# Tuning a three-helix minibinder against TusE

A tryptophan in a loop near the C-terminus of the bacterial sulfurtransferase TusE offers a broad aromatic surface to a 92-residue minibinder. All structures and outcomes here come from a structural model: they are plausible predictions, unverified by measurement.

Target sequence: MPTVEFKDVKFELDKSGYLNDPKTWSKEVSEYIADKEGITLTEDHWKIIEAARKFYDKYNCDEMHLMACKDAGLEEGCIKRLFGGSIRQFEKVAGIEITWASS

Starting binder: QAAAAAAAEAKLEKQIKKLVKKMKQAFKKKNKKGLTPKELKKKIKEVAKFFKQVAEIYKKAKDKDIKKVAKVHLIVLERKREKLEARLKALA

Structure prediction before any mutation:
């Protein structure tokens, strides 16, 4: 799998477009993947991504999307609105693979 | 006083991190397809066991982030229990 270099950051995506090693996540990774997925990142997008990354990095928690909208002061269902109607797009952009059947 | 409270919260933090790891491992594979009624009942019991353990941490924790991690997993576990029970009922 080829190494991507974007804004001086190196990382690898798997065949499905997921970040290969979640520990290599940075804002640049999200920017690169969002651009590839046709998503323009706004302040609301970053509130969700950063909340999810905080709990993923510290607690190995990949389910924070269930509360992230409310915590950000956004409407229930904001993940689908912000990330192209799909939790999979959120997973890719945030560099988090959700292990559980959360949908 | 402050040191004792911090030590109690640090212990709860270690407990929830361990449980999250165990839950992710327990539900990673073979949980979605071709499960027999016996396997489904076993999974439902496992979900109930995790729920009890996470609920205890939620109740005891004072740190807002620990409580959020616990709360989100209680939601996930309840949804998983419901799906497993529906699958079991559908095989009746």
């Amino acid at each position: 799998m080829p190494t991507v270099e974007f804004k001086d950051v190196k990382f690898e995506l798997d065949k499905s477009g997921y970040l290969n090693d979640p520990k290599t996540w940075s804002k640049e990774v999200s920017e690169y993947i969002a651009d590839k997925e046709g998503i323009t990142l706004t302040e609301d997008h970053w509130k969700i991504i950063e909340a999810a990354r905080k709990f993923y990095d510290k607690y190995n928690c990949d389910e924070m999307h269930l509360m992230a909208c409310k915590d950000a002061g956004l409407e229930e269902g904001c993940i689908k609105r912000l990330f192209g109607g799909s939790i999979r797009q959120f997973e890719k952009v945030a560099g988090i693979e959700i292990t559980w059947a959360s949908s | 006083q402050a040191a004792a409270a911090a030590a109690a919260e640090a212990k709860l933090e270690k407990q929830i991190k361990k449980l999250v790891k165990k839950m992710k491992q327990a539900f990673k594979k073979k949980n979605k397809k071709g499960l027999t009624p016996k396997e489904l009942k076993k999974k439902i019991k496992e979900v109930a066991k995790f729920f009890k353990q996470v609920a205890e941490i939620y109740k005891k924790a004072k740190d807002k982030d620990i409580k959020k991690v616990a709360k989100v997993h209680l939601i996930v576990l309840e949804r998983k229990r419901e799906k497993l029970e529906a699958r079991l009922k559908a095989l009746a």

Binder helices 1 and 3 cover TusE's W100, a helix bearing K54, F55, K58 and Y59, the loop from N60 to E63, and another helix bearing M64, L66, M67 and D71. Each step mutates the parent, the best binder so far. Mutations come in groups, so individual explanations are inferences.

## Step 1

Is binding impaired by K64E+H73L+V76A?

Prediction: No, it's roughly preserved, and the parent stays. On helix 3, leucine 73 only grazes TusE's C61 and W100, while alanine 76 still meets E63 and W100. New binder contacts from I75 and R79 to TusE's L66 may compensate. Position 64 stays outside the interface.

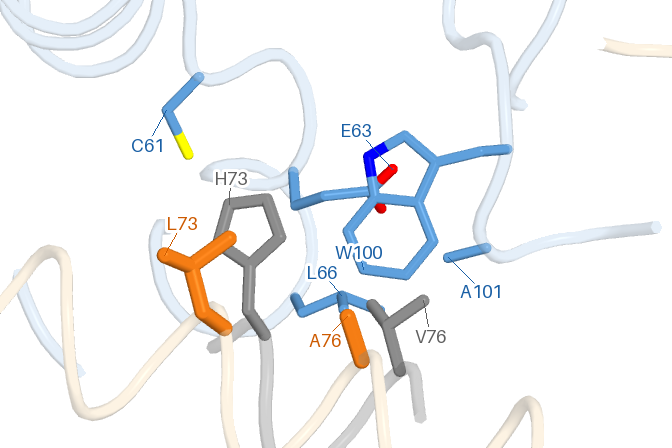
V76A and H73L near TusE's C61, E63 and W100, with old side chains gray, new ones orange and target residues blue. These views use one predicted model apiece and draw its polar contacts as dashes; a bond that most other predictions lack is treated as absent in the text.

## Step 2

How would binding shift if the binder took on I16D+D65L+I66L+L77M?

Prediction: It would likely weaken sharply, with no reliable placement on TusE. I16D puts charge where a hydrocarbon lay against TusE's Y59, and D65L removes the salt bridge partner of TusE's K54. Either could be costly.

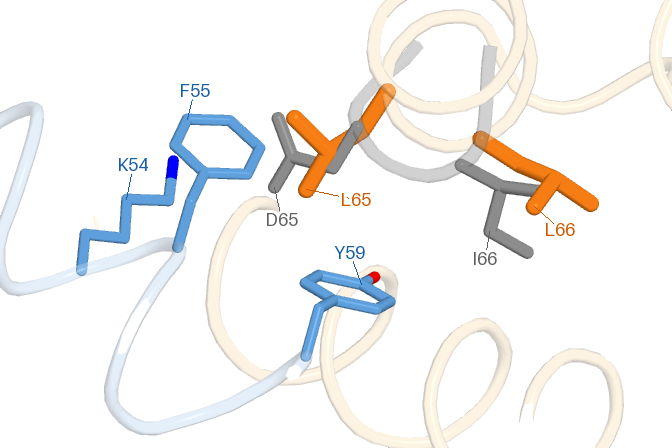
D65L and I66L, overlaid on the parent's pose, near TusE's K54, F55 and Y59.

## Step 3

What consequence does K17W+M23F+K28S have for binding?

Prediction: Binding becomes much weaker. Tryptophan 17 trades TusE's K58 for N60, while binder E13 loses its hydrogen bond to Y59 and I16 its packing there. The bulky ring may unsettle helix 1. Phenylalanine 23 still meets TusE's W100.

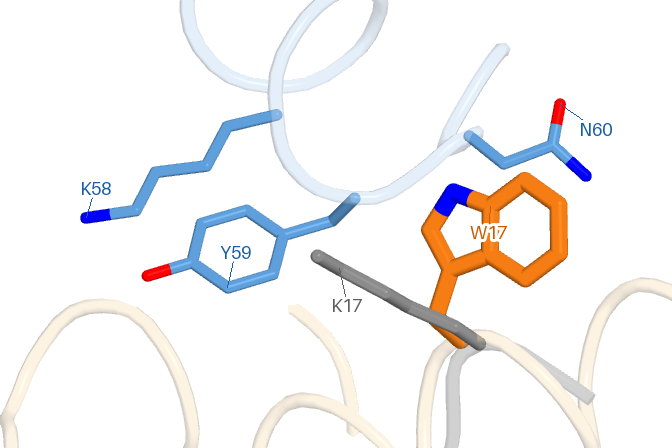
K17W beside TusE's K58, Y59 and N60.

## Step 4

Is this binder improved by E13S+K24E+K68Q+V76D?

Prediction: It appears not; binding worsens greatly, and the model finds no convincing complex. The first three mutations remove salt bridges to TusE's K58, D62 and D71. Acids at 24 and 76 would also face TusE's D62 and E63, probably adding repulsion.

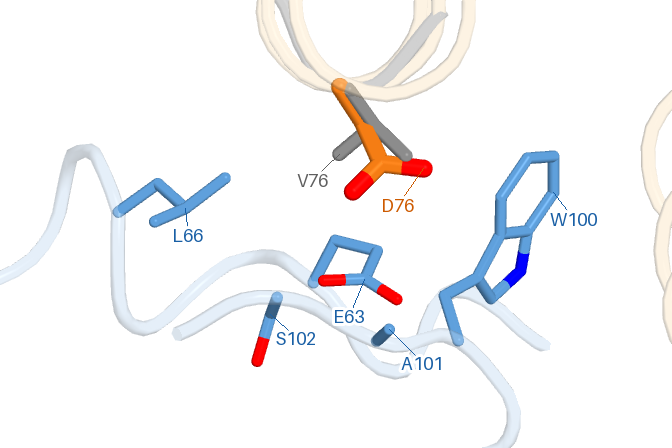
V76D, overlaid on the parent's pose, near TusE's E63 and W100.

## Step 5

Can you tell how binding shifts, if at all, with E13W+M23V+K24Q?

Prediction: It shifts far downward. Glutamine 24 keeps hydrogen bonds to TusE's N60 but, being neutral, loses the D62 salt bridge. Tryptophan 13 rests against TusE's Y59 without glutamate's polar interactions, and other helix 1 packing recedes. Valine 23 retains TusE's W100.

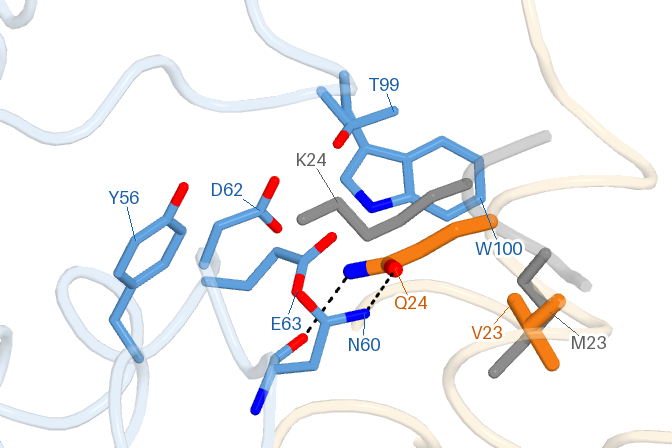
K24Q and M23V near TusE's N60, D62 and W100.

## Step 6

Weaker or stronger: the binder with E13D+M23I+K42H+V76A?

Prediction: Stronger, and this becomes the parent. Aspartate 13 keeps the hydrogen bond to TusE's Y59 but gives up the K58 salt bridge, which thus seems dispensable. Isoleucine 23 and alanine 76 both touch TusE's W100; position 42 stays clear. As in step 1, binder I75 reaches TusE's L66, perhaps because alanine lets helix 3 settle closer.

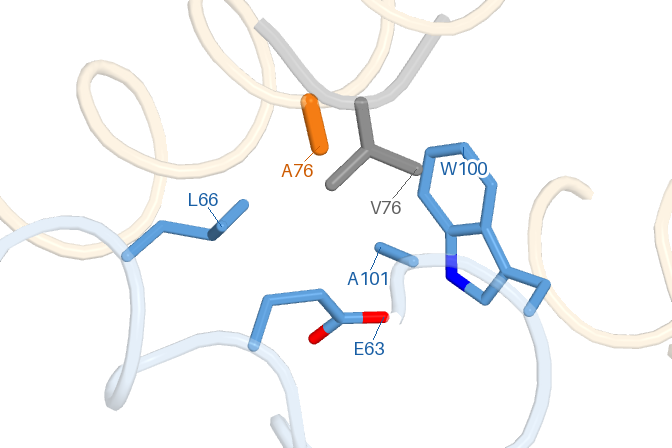
V76A near TusE's E63, L66 and W100.

## Step 7

Is binding impaired by V20Q+F27L+K29L+H73F?

Prediction: Yes, impaired. The parent's H73 hydrogen-bonds to TusE's E63, which phenylalanine cannot do. Position 29 loses a backbone hydrogen bond to TusE's T99, and leucine 27 offers W100 no aromatic partner. Glutamine 20's new bond to TusE's N60 backbone apparently cannot compensate.

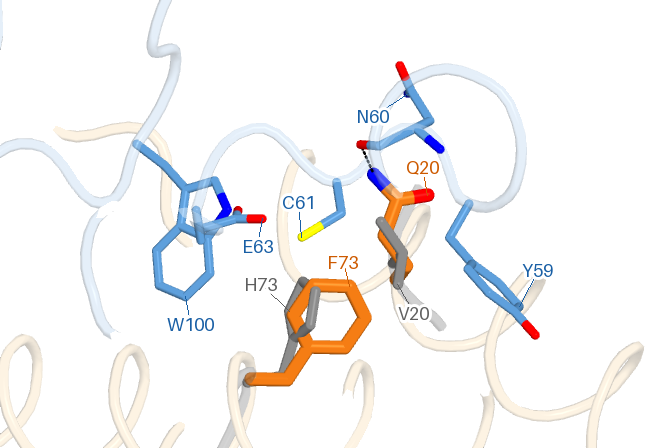
H73F and V20Q near TusE's N60, C61 and E63.

## Step 8

How would binding shift if the binder took on I16V+K24Q+I66W+K68I?

Prediction: It would likely weaken considerably. Salt bridges to TusE's D62 and D71 vanish with the lysines, and isoleucine 68 no longer reaches M67. Shorter valine 16 loses TusE's Y59, although tryptophan 66 now packs there.

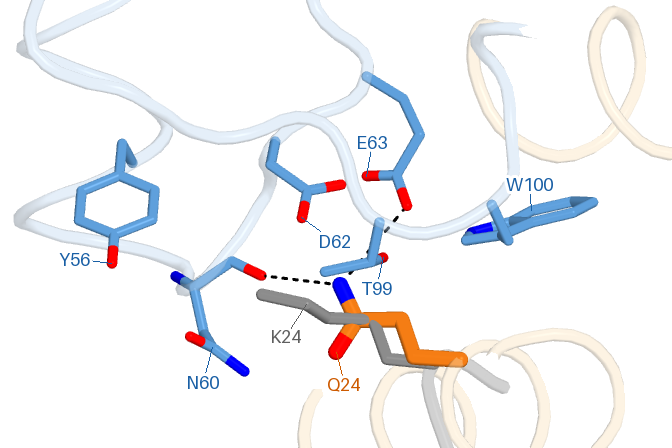
K24Q near TusE's N60, D62, E63 and W100.

## Step 9

What consequence does I16K+K28R+I75M have for binding?

Prediction: Binding becomes far weaker, with no dependable docking. I16K again puts charge against TusE's Y59, this time positive, making it a plausible cause. The changes beside TusE's T99 (K28R) and L66 (I75M) look milder.

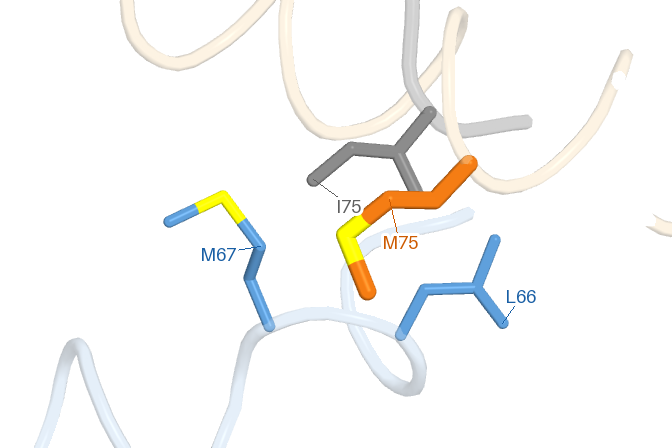
I75M beside TusE's L66 and M67.

## Step 10

Is this binder improved by D13N+K24E+K29R+K80R?

Prediction: It appears not; binding worsens drastically, and the binder's position becomes uncertain. Both arginines preserve charge, whereas K24E reverses it opposite TusE's D62, as in step 4. D13N, beside TusE's Y59, may contribute too.

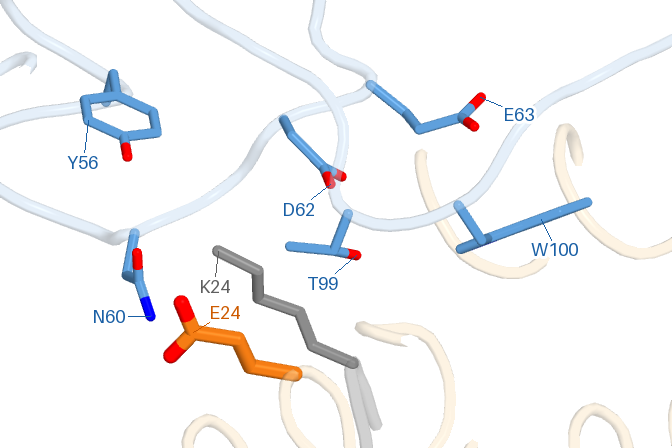
K24E near TusE's N60, D62 and E63.

## Step 11

Can you tell how binding shifts, if at all, with I16L+K17R+D65N+K68R?

Prediction: It shifts steeply downward, despite conservative chemistry. Arginine 68 keeps the bridge to TusE's D71 but leaves F55, M64 and M67, suggesting that lysine's hydrocarbon stem matters. Asparagine 65 loses the bridge to TusE's K54. Positions 16 and 17 still touch Y59, and new salt bridges elsewhere bring no rescue.

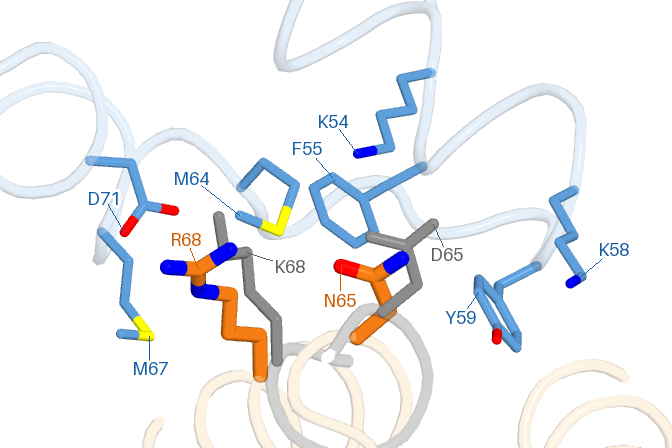
K68R and D65N near TusE's K54, F55, M64, M67 and D71.

## Step 12

Weaker or stronger: the binder with I16M+F27L+D65G+H73Y?

Prediction: Weaker. Methionine 16 leaves TusE's Y59, and leucine 27 merely brushes W100. Glycine 65 forfeits the bridge to TusE's K54 and may destabilize helix 3. Tyrosine 73 hydrogen-bonds to TusE's D62 instead of E63.

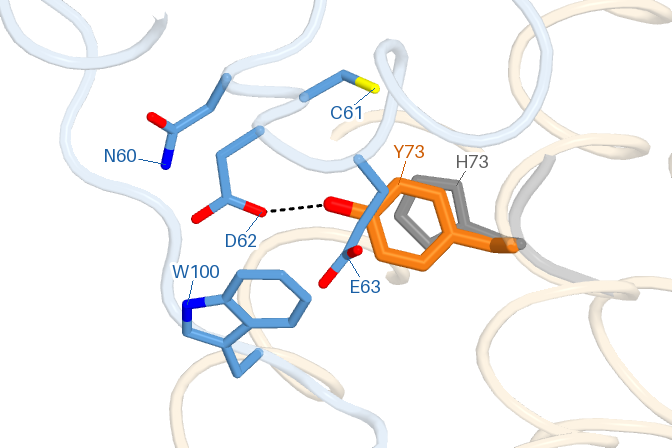
H73Y near TusE's C61, D62 and E63.

## Step 13

Is binding impaired by D13I+V20M+K29W+A76E?

Prediction: Yes, severely; no credible complex emerges. Isoleucine 13 cannot hydrogen-bond to TusE's Y59, and glutamate 76 would bring negative charge near E63. The effects of added bulk at 20 and 29 are unresolved.

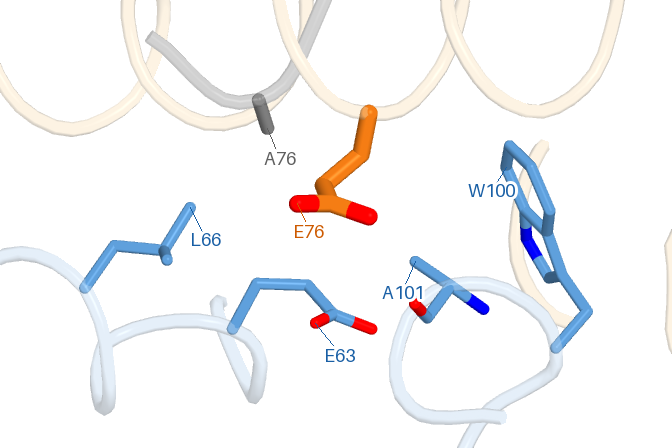
A76E near TusE's E63 and W100.

## Step 14

How would binding shift if the binder took on K17I+V72A+A76E?

Prediction: It would likely weaken greatly. Glutamate 76 sits close to TusE's E63, supporting the suspected repulsion. Alanine 72 seems too small to replace valine's packing against TusE's E63, M64, L66 and M67. Isoleucine 17 keeps TusE's Y59 but loses K58.

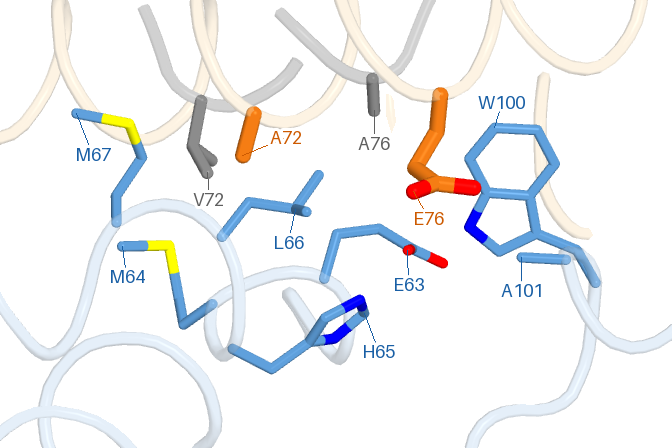
V72A and A76E near TusE's E63, M64, L66 and M67.

## Step 15

What consequence does Q1S+K28T+K71Q have for binding?

Prediction: Binding becomes stronger, and this variant is the new parent. Threonine 28, in the loop after helix 1, packs against TusE's T99, which lysine only skimmed. Glutamine 71 keeps TusE's M67, and serine 1 makes no lasting contact. The snugger loop may help, but these modest changes leave the gain partly unexplained.

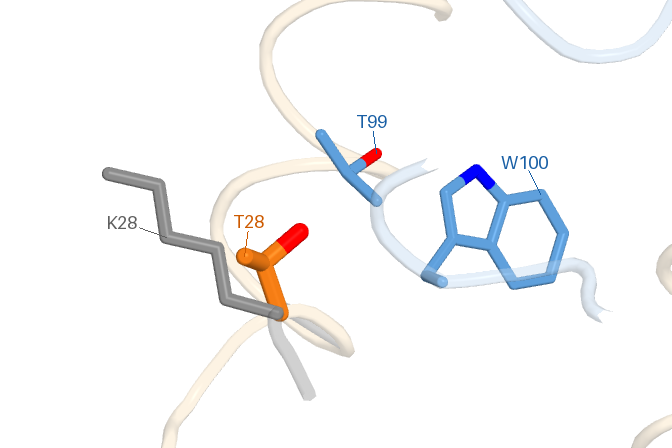
K28T beside TusE's T99 and W100.

## Step 16

Is this binder improved by D63Q+I66F+R79N?

Prediction: It appears not; binding worsens. Phenylalanine 66 moves against TusE's Y59 while binder D13 loses its hold there, as happened with I66W, suggesting crowding. Shorter asparagine 79 scarcely reaches TusE's L66, and glutamine 63 stays clear of the target.

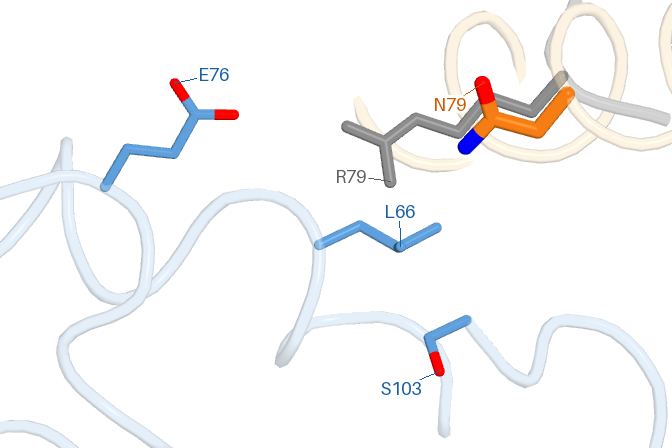
R79N near TusE's L66, E76 and S103.

## Step 17

Can you tell how binding shifts, if at all, with K24M+I75V+A76Q+K83R?

Prediction: It shifts far downward. Methionine 24 abandons TusE's N60 and D62 for W100, and valine 75 loses M67. Glutamine 76 hydrogen-bonds to TusE's E63, seemingly displacing binder H73. Arginine 83 bonds to TusE's A101 backbone, but new contacts need not repay lost ones.

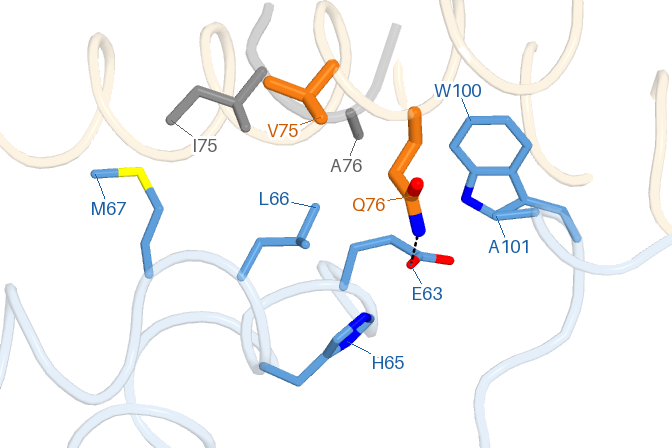
A76Q and I75V near TusE's E63, L66, M67 and W100.

## Step 18

Weaker or stronger: the binder with D13N+D63N+Q71F+V72T?

Prediction: Much weaker. Threonine 72 brings a hydroxyl into a largely nonpolar patch and loses TusE's M64, as does binder K68. Asparagine 13 keeps its hydrogen bond to TusE's Y59 but not its packing. Phenylalanine 71 still meets TusE's M67, and position 63 stays clear.

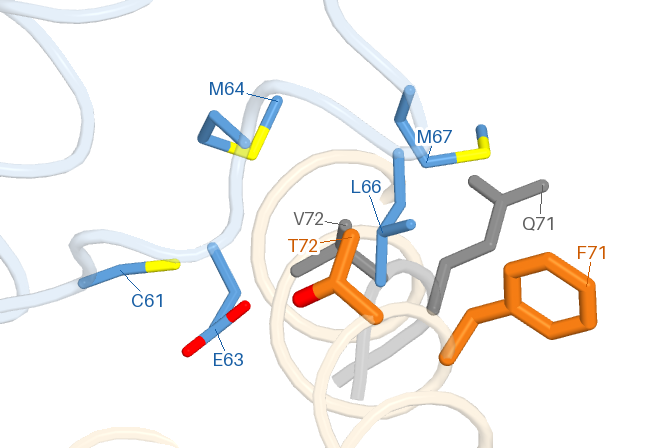
V72T and Q71F near TusE's E63, M64, L66 and M67.

## What TusE wants from a binder

The best design comes from step 15 and carries Q1S+E13D+M23I+K28T+K42H+K71Q+V76A. It is predicted to bind far better than the start, with a confidently modelled interface.

Final binder: SAAAAAAAEAKLDKQIKKLVKKIKQAFTKKNKKGLTPKELKHKIKEVAKFFKQVAEIYKKAKDKDIKKVAQVHLIALERKREKLEARLKALA

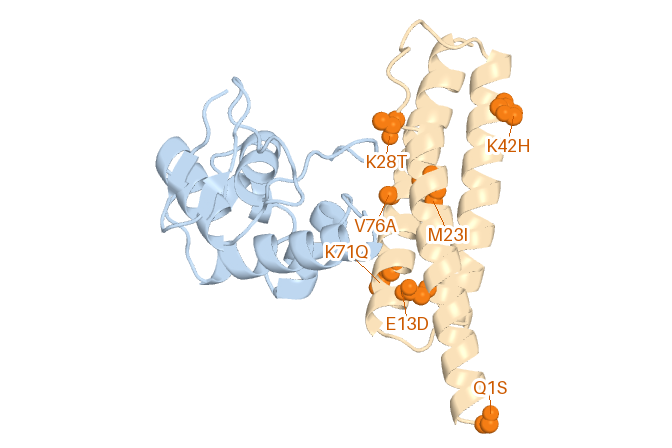
The final complex, with TusE pale blue, the binder pale orange and side chains that differ from the start as orange spheres.

On helix 1, the predictions favor an acid at 13 and isoleucine at 16 against TusE's Y59, and lysine at 24 to engage N60 and D62. TusE's W100 is best surrounded by hydrocarbon from binder I23, F27, A76, L77 and K80, with binder T28 against neighboring T99.

On helix 3, they favor aspartate at 65 opposite TusE's K54, and lysine at 68 to cross F55, M64 and M67 and pair with D71. Binder V69, V72 and I75 supply branched nonpolar packing, while H73 hydrogen-bonds to TusE's E63.

They disfavor acids at 24 or 76 near TusE's acidic loop, charge at 16, aromatics at 66, and a smaller or polar residue at 72. Because no mutation is tested alone, these preferences are firmest where they recur, notably at binder positions 16, 24 and 76.